Fitting an antibody to a DUF4258 domain

How can one antibody satisfy charged side chains and exposed hydrophobic ones on the same surface? This site on a DUF4258 domain-containing protein from Planctomycetota poses that problem. Its glutamates need polar partners if they give up their water, while its aromatic rings and valines call for a close nonpolar fit. Every structure and binding outcome here comes from a computational model that judges predicted interfaces, and none is measured.

Target: MQLFQKLKTLVFEERYVIGQHASERLEERGMMEWQAVVGLANGVLLKERLDAQPNPIIEVSQILEDGTRVKAVWSYLGNSGFAKLVTVHYFDEE

Starting antibody Fv: VH: QVQLVQSGAEVKKPGASVKLSCKASGFPFKDLRMSWVRQAPGQGLEWMGEIRHYLGSTNYAQKFQGRVTITADTSTSTAYMELSSLRSEDTAVYYCARNGRQKLHEGGGYMPGGFGSWGQGTLVTVSS VL: DIQMTQSPSSLSASVGDKVTITCHASQGIGNLLAWYQQKPGKAPKPLIYAASYLQSGVPSRFSGGGSGADYTLTISSLQPEDFATYYCQQYFKKPRTFGQGTKVEIK

Computed backbone of the complex, before any changes:
Amino acid sequence: MQLFQKLKTLVFEERYVIGQHASERLEERGMMEWQAVVGLANGVLLKERLDAQPNPIIEVSQILEDGTRVKAVWSYLGNSGFAKLVTVHYFDEE
Amino acid sequence: QVQLVQSGAEVKKPGASVKLSCKASGFPFKDLRMSWVRQAPGQGLEWMGEIRHYLGSTNYAQKFQGRVTITADTSTSTAYMELSSLRSEDTAVYYCARNGRQKLHEGGGYMPGGFGSWGQGTLVTVSS
Amino acid sequence: DIQMTQSPSSLSASVGDKVTITCHASQGIGNLLAWYQQKPGKAPKPLIYAASYLQSGVPSRFSGGGSGADYTLTISSLQPEDFATYYCQQYFKKPRTFGQGTKVEIK
Repeated sequence: MQLFQKLKTLVFEERYVIGQHASERLEERGMMEWQAVVGLANGVLLKERLDAQPNPIIEVSQILEDGTRVKAVWSYLGNSGFAKLVTVHYFDEE
Repeated sequence: QVQLVQSGAEVKKPGASVKLSCKASGFPFKDLRMSWVRQAPGQGLEWMGEIRHYLGSTNYAQKFQGRVTITADTSTSTAYMELSSLRSEDTAVYYCARNGRQKLHEGGGYMPGGFGSWGQGTLVTVSS
Repeated sequence: DIQMTQSPSSLSASVGDKVTITCHASQGIGNLLAWYQQKPGKAPKPLIYAASYLQSGVPSRFSGGGSGADYTLTISSLQPEDFATYYCQQYFKKPRTFGQGTKVEIK
């Protein structure tokens, strides 16, 4: 199973966590958790890094309703079987 | 503090339909997600289905597929459940319930929780 | 669908007793298990989430444990207000499913 499809399935089943760093970034940007979930479900896969440490990751992008472009990093926690939202960024910050 | 307030008791005849409401407060209106759970007299709890409005999705237990419709109106923060082709076996208390996100104690962030908020229940009686 | 089986179906106990209720899932559920207390005529009250985490406002005499497919709810010293029916529920997979309930009665 491709990592992207695995993470979409986990988020559908609601088997995901919001990491501390991601929670802080969401608050700073006035974003809600559900927007990150929509971004994984309906967004565009930018990158899949199966060899990332400590866990494999994907990067997805979405355009919010106000036109803002955001990127999210999701990981697969192999030991627990959860998806994890690791962080979110505005594209301008890169 | 999430609060869920349900519509009042209903008495129906077999073959009719019932539409129940659950008005919610204490969360952002676009994060409207709700499950419906029923309990027949003297019996256990049975999950019927859910709506996750932010995804435009519903999921129903196979037992109710084709008879149940769950909808939401975000302008009033209200979820609805309609059950059609009622039978005497559908006599039950119907609850709306919302799963929570729980703050992690040690690491911060959030994890999935069970049904942290429940409505008061609505009795539906189906009799001839 | 994941079948949840509680044991025992009922029990009688005295105030001050330690009570243990078990819940078996038909497959592993990754600690995504909740416990609820229900009194007659009332909605279920959440007690435990994620197998072992106490819901806010729940007395510390309640605790949860287990992993994989096998879980427990323990009441360390039963109080008069604890006589109720207890349900486990998995939220690992949809459809969500509940155990059949365990009625705790006064002896």

Numbering is sequential along each chain. Antibody residues are marked heavy or light, and all others belong to the target. Each step modifies the running best, initially the starting antibody.

Q: What's the binding verdict on heavy arginine 33 to tyrosine, heavy glycine 107 to threonine, heavy glycine 108 to leucine and light phenylalanine 92 to tyrosine?

A: Unfavorable: much weaker predicted binding. Beforehand, light Phe92 lies against target Arg15, both glycines graze Gln20, and heavy Arg33 has no stable target contact. The variant cannot be placed reliably, so contacts cannot explain the loss.

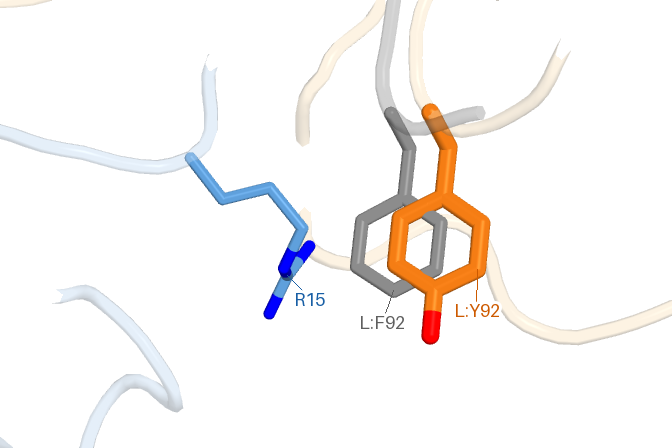
Light phenylalanine 92 to tyrosine beside target Arg15, with the old side chain gray, the new one orange and the target blue. Dashes in these pictures mark polar contacts in a single prediction; the discussion ignores those that don't recur across predictions.

Q: Does the heavy glutamate 50 to lysine variant bind less well than the running best?

A: Yes, it is predicted to bind less well. A close pairing of like charges with target Glu14 becomes a salt bridge, which looks attractive. However, heavy Asn99 loses its hydrogen bond to Glu14, and heavy Lys30 its salt bridge to Glu65. Glu14 already has several positive partners, so another may disturb their arrangement.

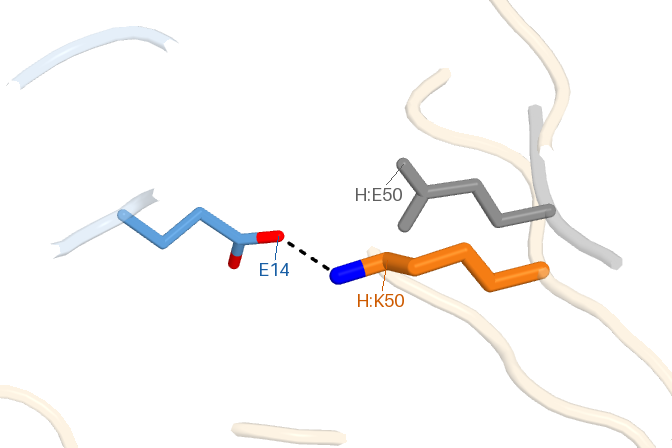
Heavy glutamate 50 to lysine beside target Glu14.

Q: Is affinity likely to rise or fall with heavy tyrosine 54 to tryptophan, heavy glycine 107 to arginine, heavy tyrosine 110 to arginine and light phenylalanine 92 to alanine?

A: It is predicted to fall sharply. The original rings all touch the target: heavy Tyr54 at Trp34 and Val37, heavy Tyr110 at Ile18, and light Phe92 at Arg15. Disturbing them together may cost too much packing, though no dependable complex emerges to show it.

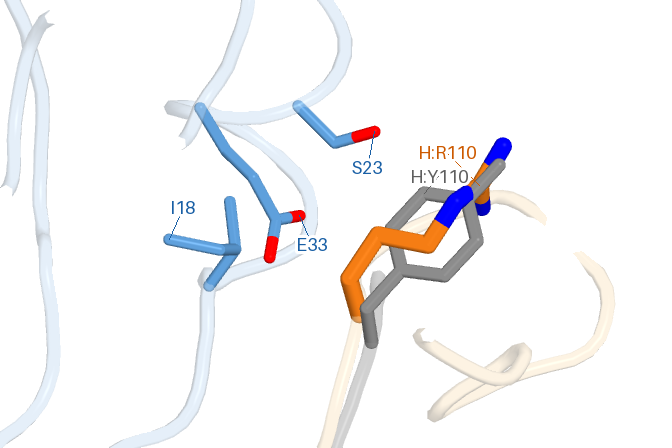
Heavy tyrosine 110 to arginine with target Ile18, Ser23 and Glu33.

Q: What's the verdict on heavy tyrosine 54 to proline, heavy leucine 55 to tyrosine and heavy arginine 101 to tyrosine?

A: Unfavorable: far weaker computed binding, with the antibody's position uncertain. Tyrosine cannot reproduce the salt bridges from heavy Arg101 to target Glu14 and Glu33, and proline may distort the loop covering Trp34, Val37 and Val38. Neither explanation is tested separately.

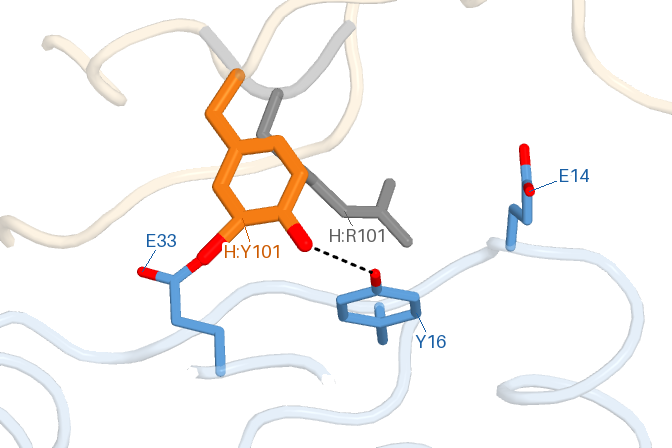
Heavy arginine 101 to tyrosine with target Glu14, Tyr16 and Glu33.

Q: Does a variant with heavy leucine 55 to tyrosine, heavy tyrosine 110 to aspartate and light phenylalanine 92 to asparagine bind less well than the running best?

A: Yes, less well in the prediction. Heavy Tyr55 reaches target Phe12 and Val38 but leaves Val37. Heavy Asp110 keeps the backbone hydrogen bond to Ile18, which needs no ring. Light Asn92 hydrogen-bonds to Arg15 without lying against it. Reduced nonpolar contact is a plausible cause.

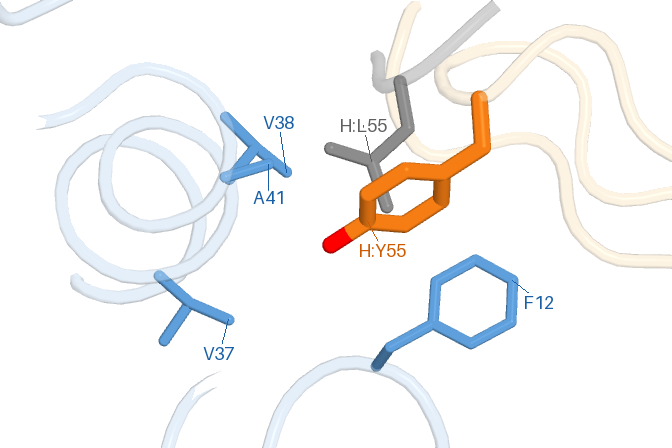
Heavy leucine 55 to tyrosine among target Phe12, Val37, Val38 and Ala41.

Q: Is affinity likely to be gained or lost with heavy aspartate 31 to leucine, heavy tyrosine 54 to tryptophan and heavy glycine 109 to aspartate?

A: A loss is expected. Heavy Asp109 gains a salt bridge to target Lys84, and heavy Leu31 keeps contact with Trp34. But heavy Trp54 trades Trp34 and Val37 for Val38, while heavy Leu55 leaves both valines for Phe12. That rearrangement may outweigh the new charge pair.

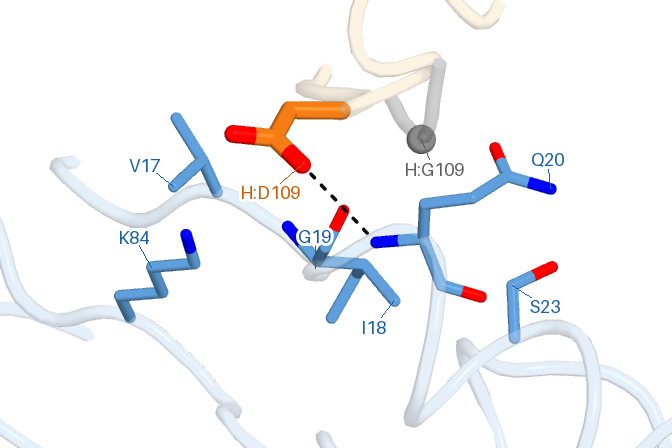
Heavy glycine 109 to aspartate near target Val17, Gly19, Gln20 and Lys84.

Q: What's the verdict on heavy lysine 30 to serine, heavy leucine 55 to alanine, heavy arginine 101 to isoleucine and heavy glycine 109 to arginine?

A: Unfavorable: much weaker modelled binding. The changes remove positive partners of target Glu65, Glu14 and Glu33 and shorten the side chain covering Val37 and Val38. Without a trustworthy structure, the blame cannot be divided.

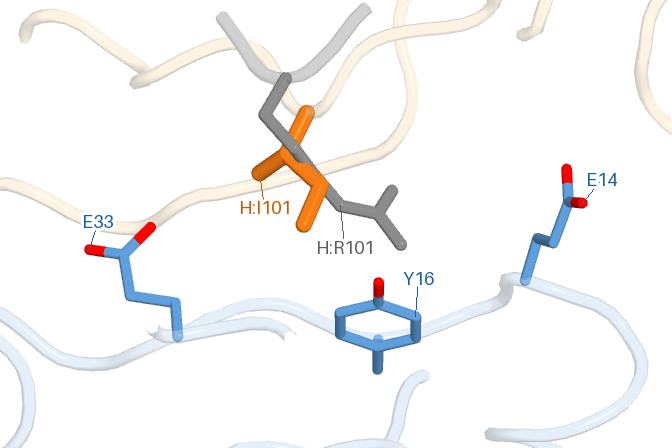
Heavy arginine 101 to isoleucine with target Glu14, Tyr16 and Glu33.

Q: Does the heavy glycine 107 to leucine variant bind less well than the running best?

A: No, it is predicted to bind better, and it becomes the running best. The glycine only brushes target Gln20 and the leucine finds no lasting partner, so contacts do not explain the gain. Leucine might favor a useful shape in this loop, CDR-H3.

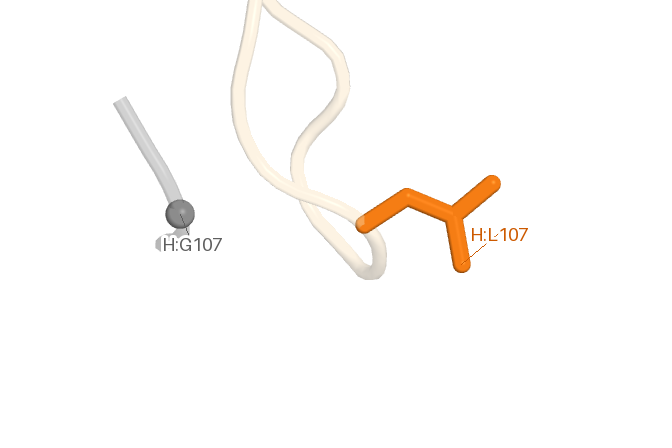
Heavy glycine 107 to leucine, with the old antibody overlaid on the new pose and no target residue near enough to draw.

Q: Is affinity likely to rise or fall with heavy lysine 30 to asparagine, heavy aspartate 31 to glutamate, heavy serine 57 to threonine and light lysine 94 to arginine?

A: It is predicted to rise, and all four changes carry forward. Heavy Thr57, with its extra methyl group, gains packing against target Phe12. Light Arg94 gives up Phe12 but keeps the salt bridge to Glu14, which heavy Arg33 now also engages. Heavy Glu31 stays against Trp34, while heavy Asn30 loses the bridge to Glu65. No single change can claim the gain.

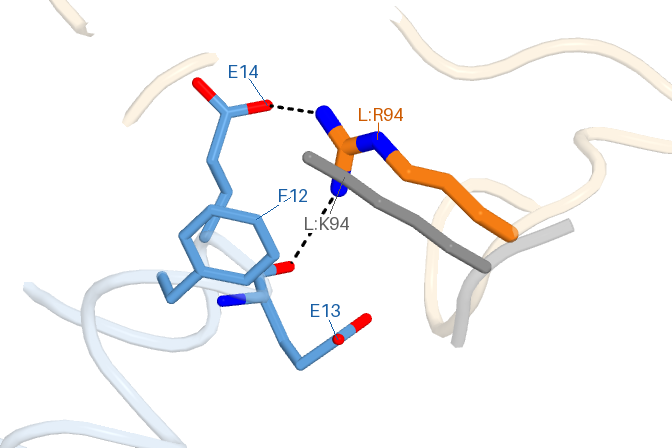
Light lysine 94 to arginine beside target Phe12, Glu13 and Glu14.

Q: What's the verdict on heavy methionine 111 to tyrosine, light phenylalanine 92 to glutamine and light arginine 96 to leucine?

A: Unfavorable: far weaker predicted binding, and the antibody shifts on the target. Light Leu96 cannot pair with Glu14, light Gln92 scarcely reaches Arg15, and heavy Tyr111 keeps Val17 but loses Phe82. Losing charge pairing and packing together probably loosens this region.

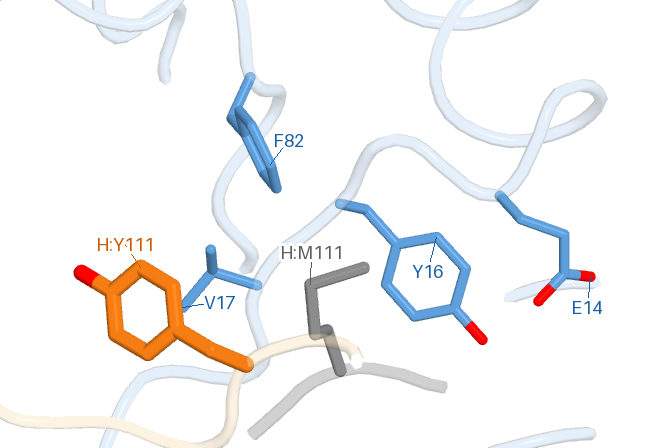
Heavy methionine 111 to tyrosine among target Glu14, Tyr16, Val17 and Phe82.

Q: Does a variant with heavy asparagine 30 to glycine, heavy glycine 109 to tyrosine and heavy proline 112 to asparagine bind less well than the running best?

A: No, its computed binding is better, making it the running best. Where glycine made only glancing contact, heavy Tyr109 rests on target Val17, Gly19 and Lys84 and hydrogen-bonds to that lysine. The backbone of heavy Phe29 gains a hydrogen bond to Trp34, perhaps helped by flexible heavy Gly30. Heavy Asn112 surrenders packing on Glu14 and Tyr16. The credit belongs to the set.

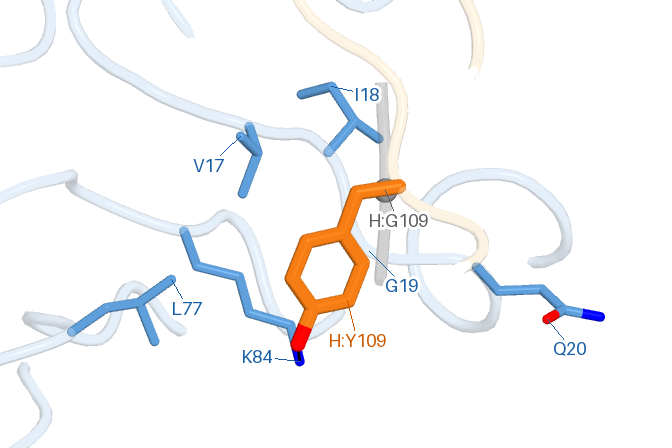
Heavy glycine 109 to tyrosine near target Val17, Gly19 and Lys84.

Q: Is the heavy tyrosine 109 to threonine variant likely to gain or lose affinity?

A: Likely neither; predicted affinity holds, and the running best keeps tyrosine. Threonine sits against target Ile18 and Gly19 without bonding to Lys84, suggesting that neither the ring nor that bond is essential.

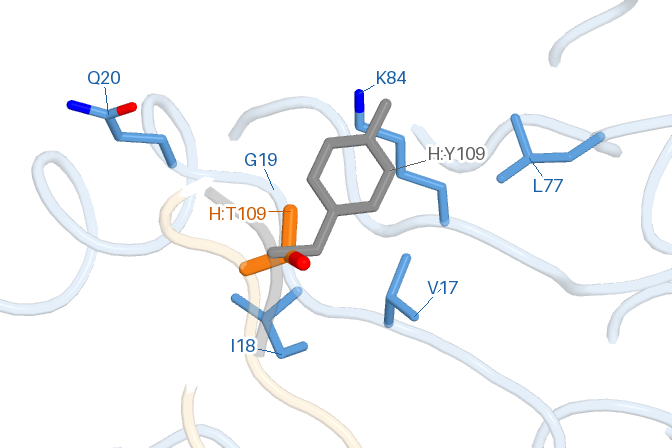
Heavy tyrosine 109 to threonine near target Val17, Ile18, Gly19 and Lys84.

Q: What's the verdict on heavy glutamate 31 to aspartate, heavy tyrosine 110 to tryptophan and light lysine 93 to serine?

A: Indifferent: no real change is predicted, and the running best stands. Heavy Asp31 still meets target Trp34, heavy Trp110 preserves the backbone bond to Ile18, and light Ser93 remains peripheral. Glu14 exchanges heavy Arg33 and heavy Arg52 for heavy Asn99 and heavy Arg101, possibly an even trade.

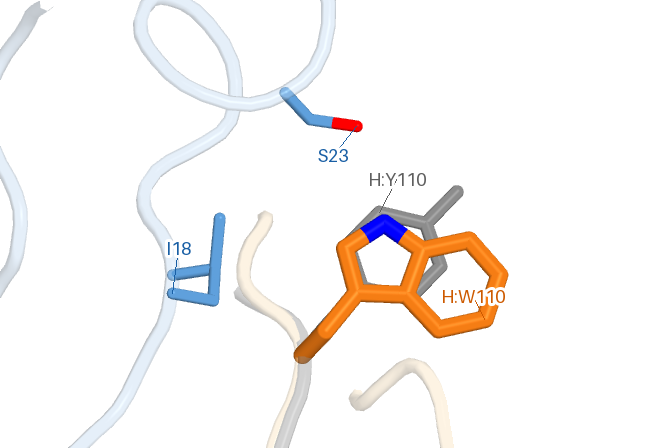
Heavy tyrosine 110 to tryptophan beside target Ile18 and Ser23.

Q: Does the heavy tyrosine 54 to threonine variant bind less well than the running best?

A: Yes, much less well in the model. Threonine still touches target Trp34, but heavy Phe29 loses its hydrogen bond there, heavy Thr57 leaves Phe12, and heavy Tyr109 leaves Gly19. Tyrosine's particular shape may seat the surrounding loops, consistent with tryptophan and proline appearing only in losing combinations.

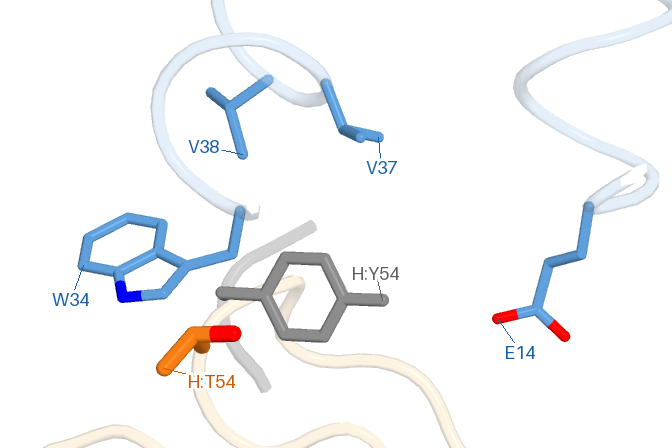
Heavy tyrosine 54 to threonine with target Glu14, Trp34, Val37 and Val38.

Q: Is the heavy leucine 55 to tryptophan variant likely to gain or lose affinity?

A: A large loss is predicted. Leucine rests on target Val38, whereas tryptophan also covers Val11, Phe12 and Val37. Yet heavy Phe29 loses its bond to Trp34, and heavy Arg52 its salt bridge to Glu14. The bulky ring may win its contacts by displacing its neighbors.

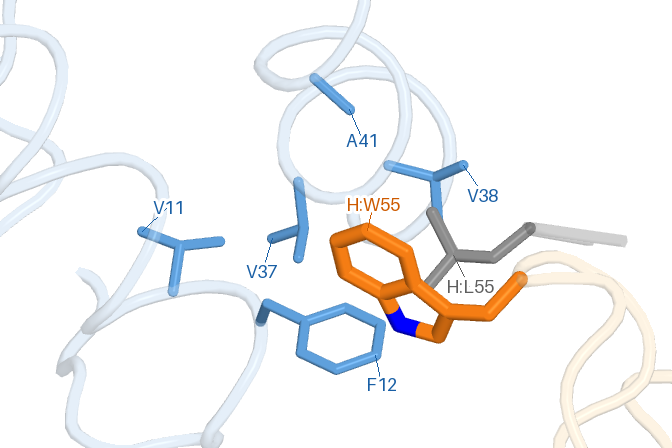
Heavy leucine 55 to tryptophan among target Val11, Phe12, Val37, Val38 and Ala41.

The overall best is predicted to bind far better than the start. It carries Gly30, Glu31, Thr57, Leu107, Tyr109 and Asn112 in the heavy chain and Arg94 in the light chain.

Final antibody Fv: VH: QVQLVQSGAEVKKPGASVKLSCKASGFPFGELRMSWVRQAPGQGLEWMGEIRHYLGTTNYAQKFQGRVTITADTSTSTAYMELSSLRSEDTAVYYCARNGRQKLHELGYYMNGGFGSWGQGTLVTVSS VL: DIQMTQSPSSLSASVGDKVTITCHASQGIGNLLAWYQQKPGKAPKPLIYAASYLQSGVPSRFSGGGSGADYTLTISSLQPEDFATYYCQQYFKRPRTFGQGTKVEIK

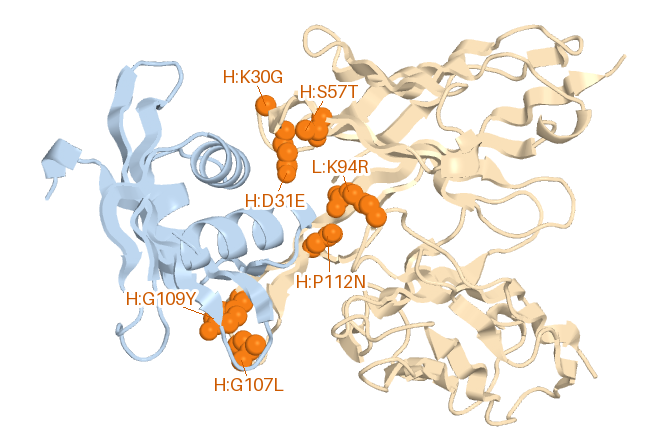
The final complex, with the target pale blue, the antibody pale orange and side chains that differ from the start as orange spheres.

The predictions favor arginines facing the target's acids: heavy Arg33, heavy Arg52 and light Arg96 at Glu14, light Arg94 at Glu13 and Glu14, and heavy Arg101 at Glu33. Against the helix bearing Trp34 and Val38, they favor heavy Tyr54 and the moderately sized heavy Leu55, each supported by a single-change step. Heavy Thr57 covers Phe12 nearby.

Along the target's strand, heavy Tyr110 supplies a backbone bond to Ile18, with tryptophan apparently tolerated, and heavy position 109 accepts tyrosine or threonine. Leucine is favored over glycine at heavy 107 despite lacking a steady contact. Light Phe92 on Arg15 and heavy Met111 on Phe82 look worth keeping, though that evidence comes from combined changes.

The predictions argue against lysine at heavy 50, threonine at heavy 54 and tryptophan at heavy 55. They favor preserving the existing fit over adding a salt bridge or a larger ring at the expense of neighboring contacts.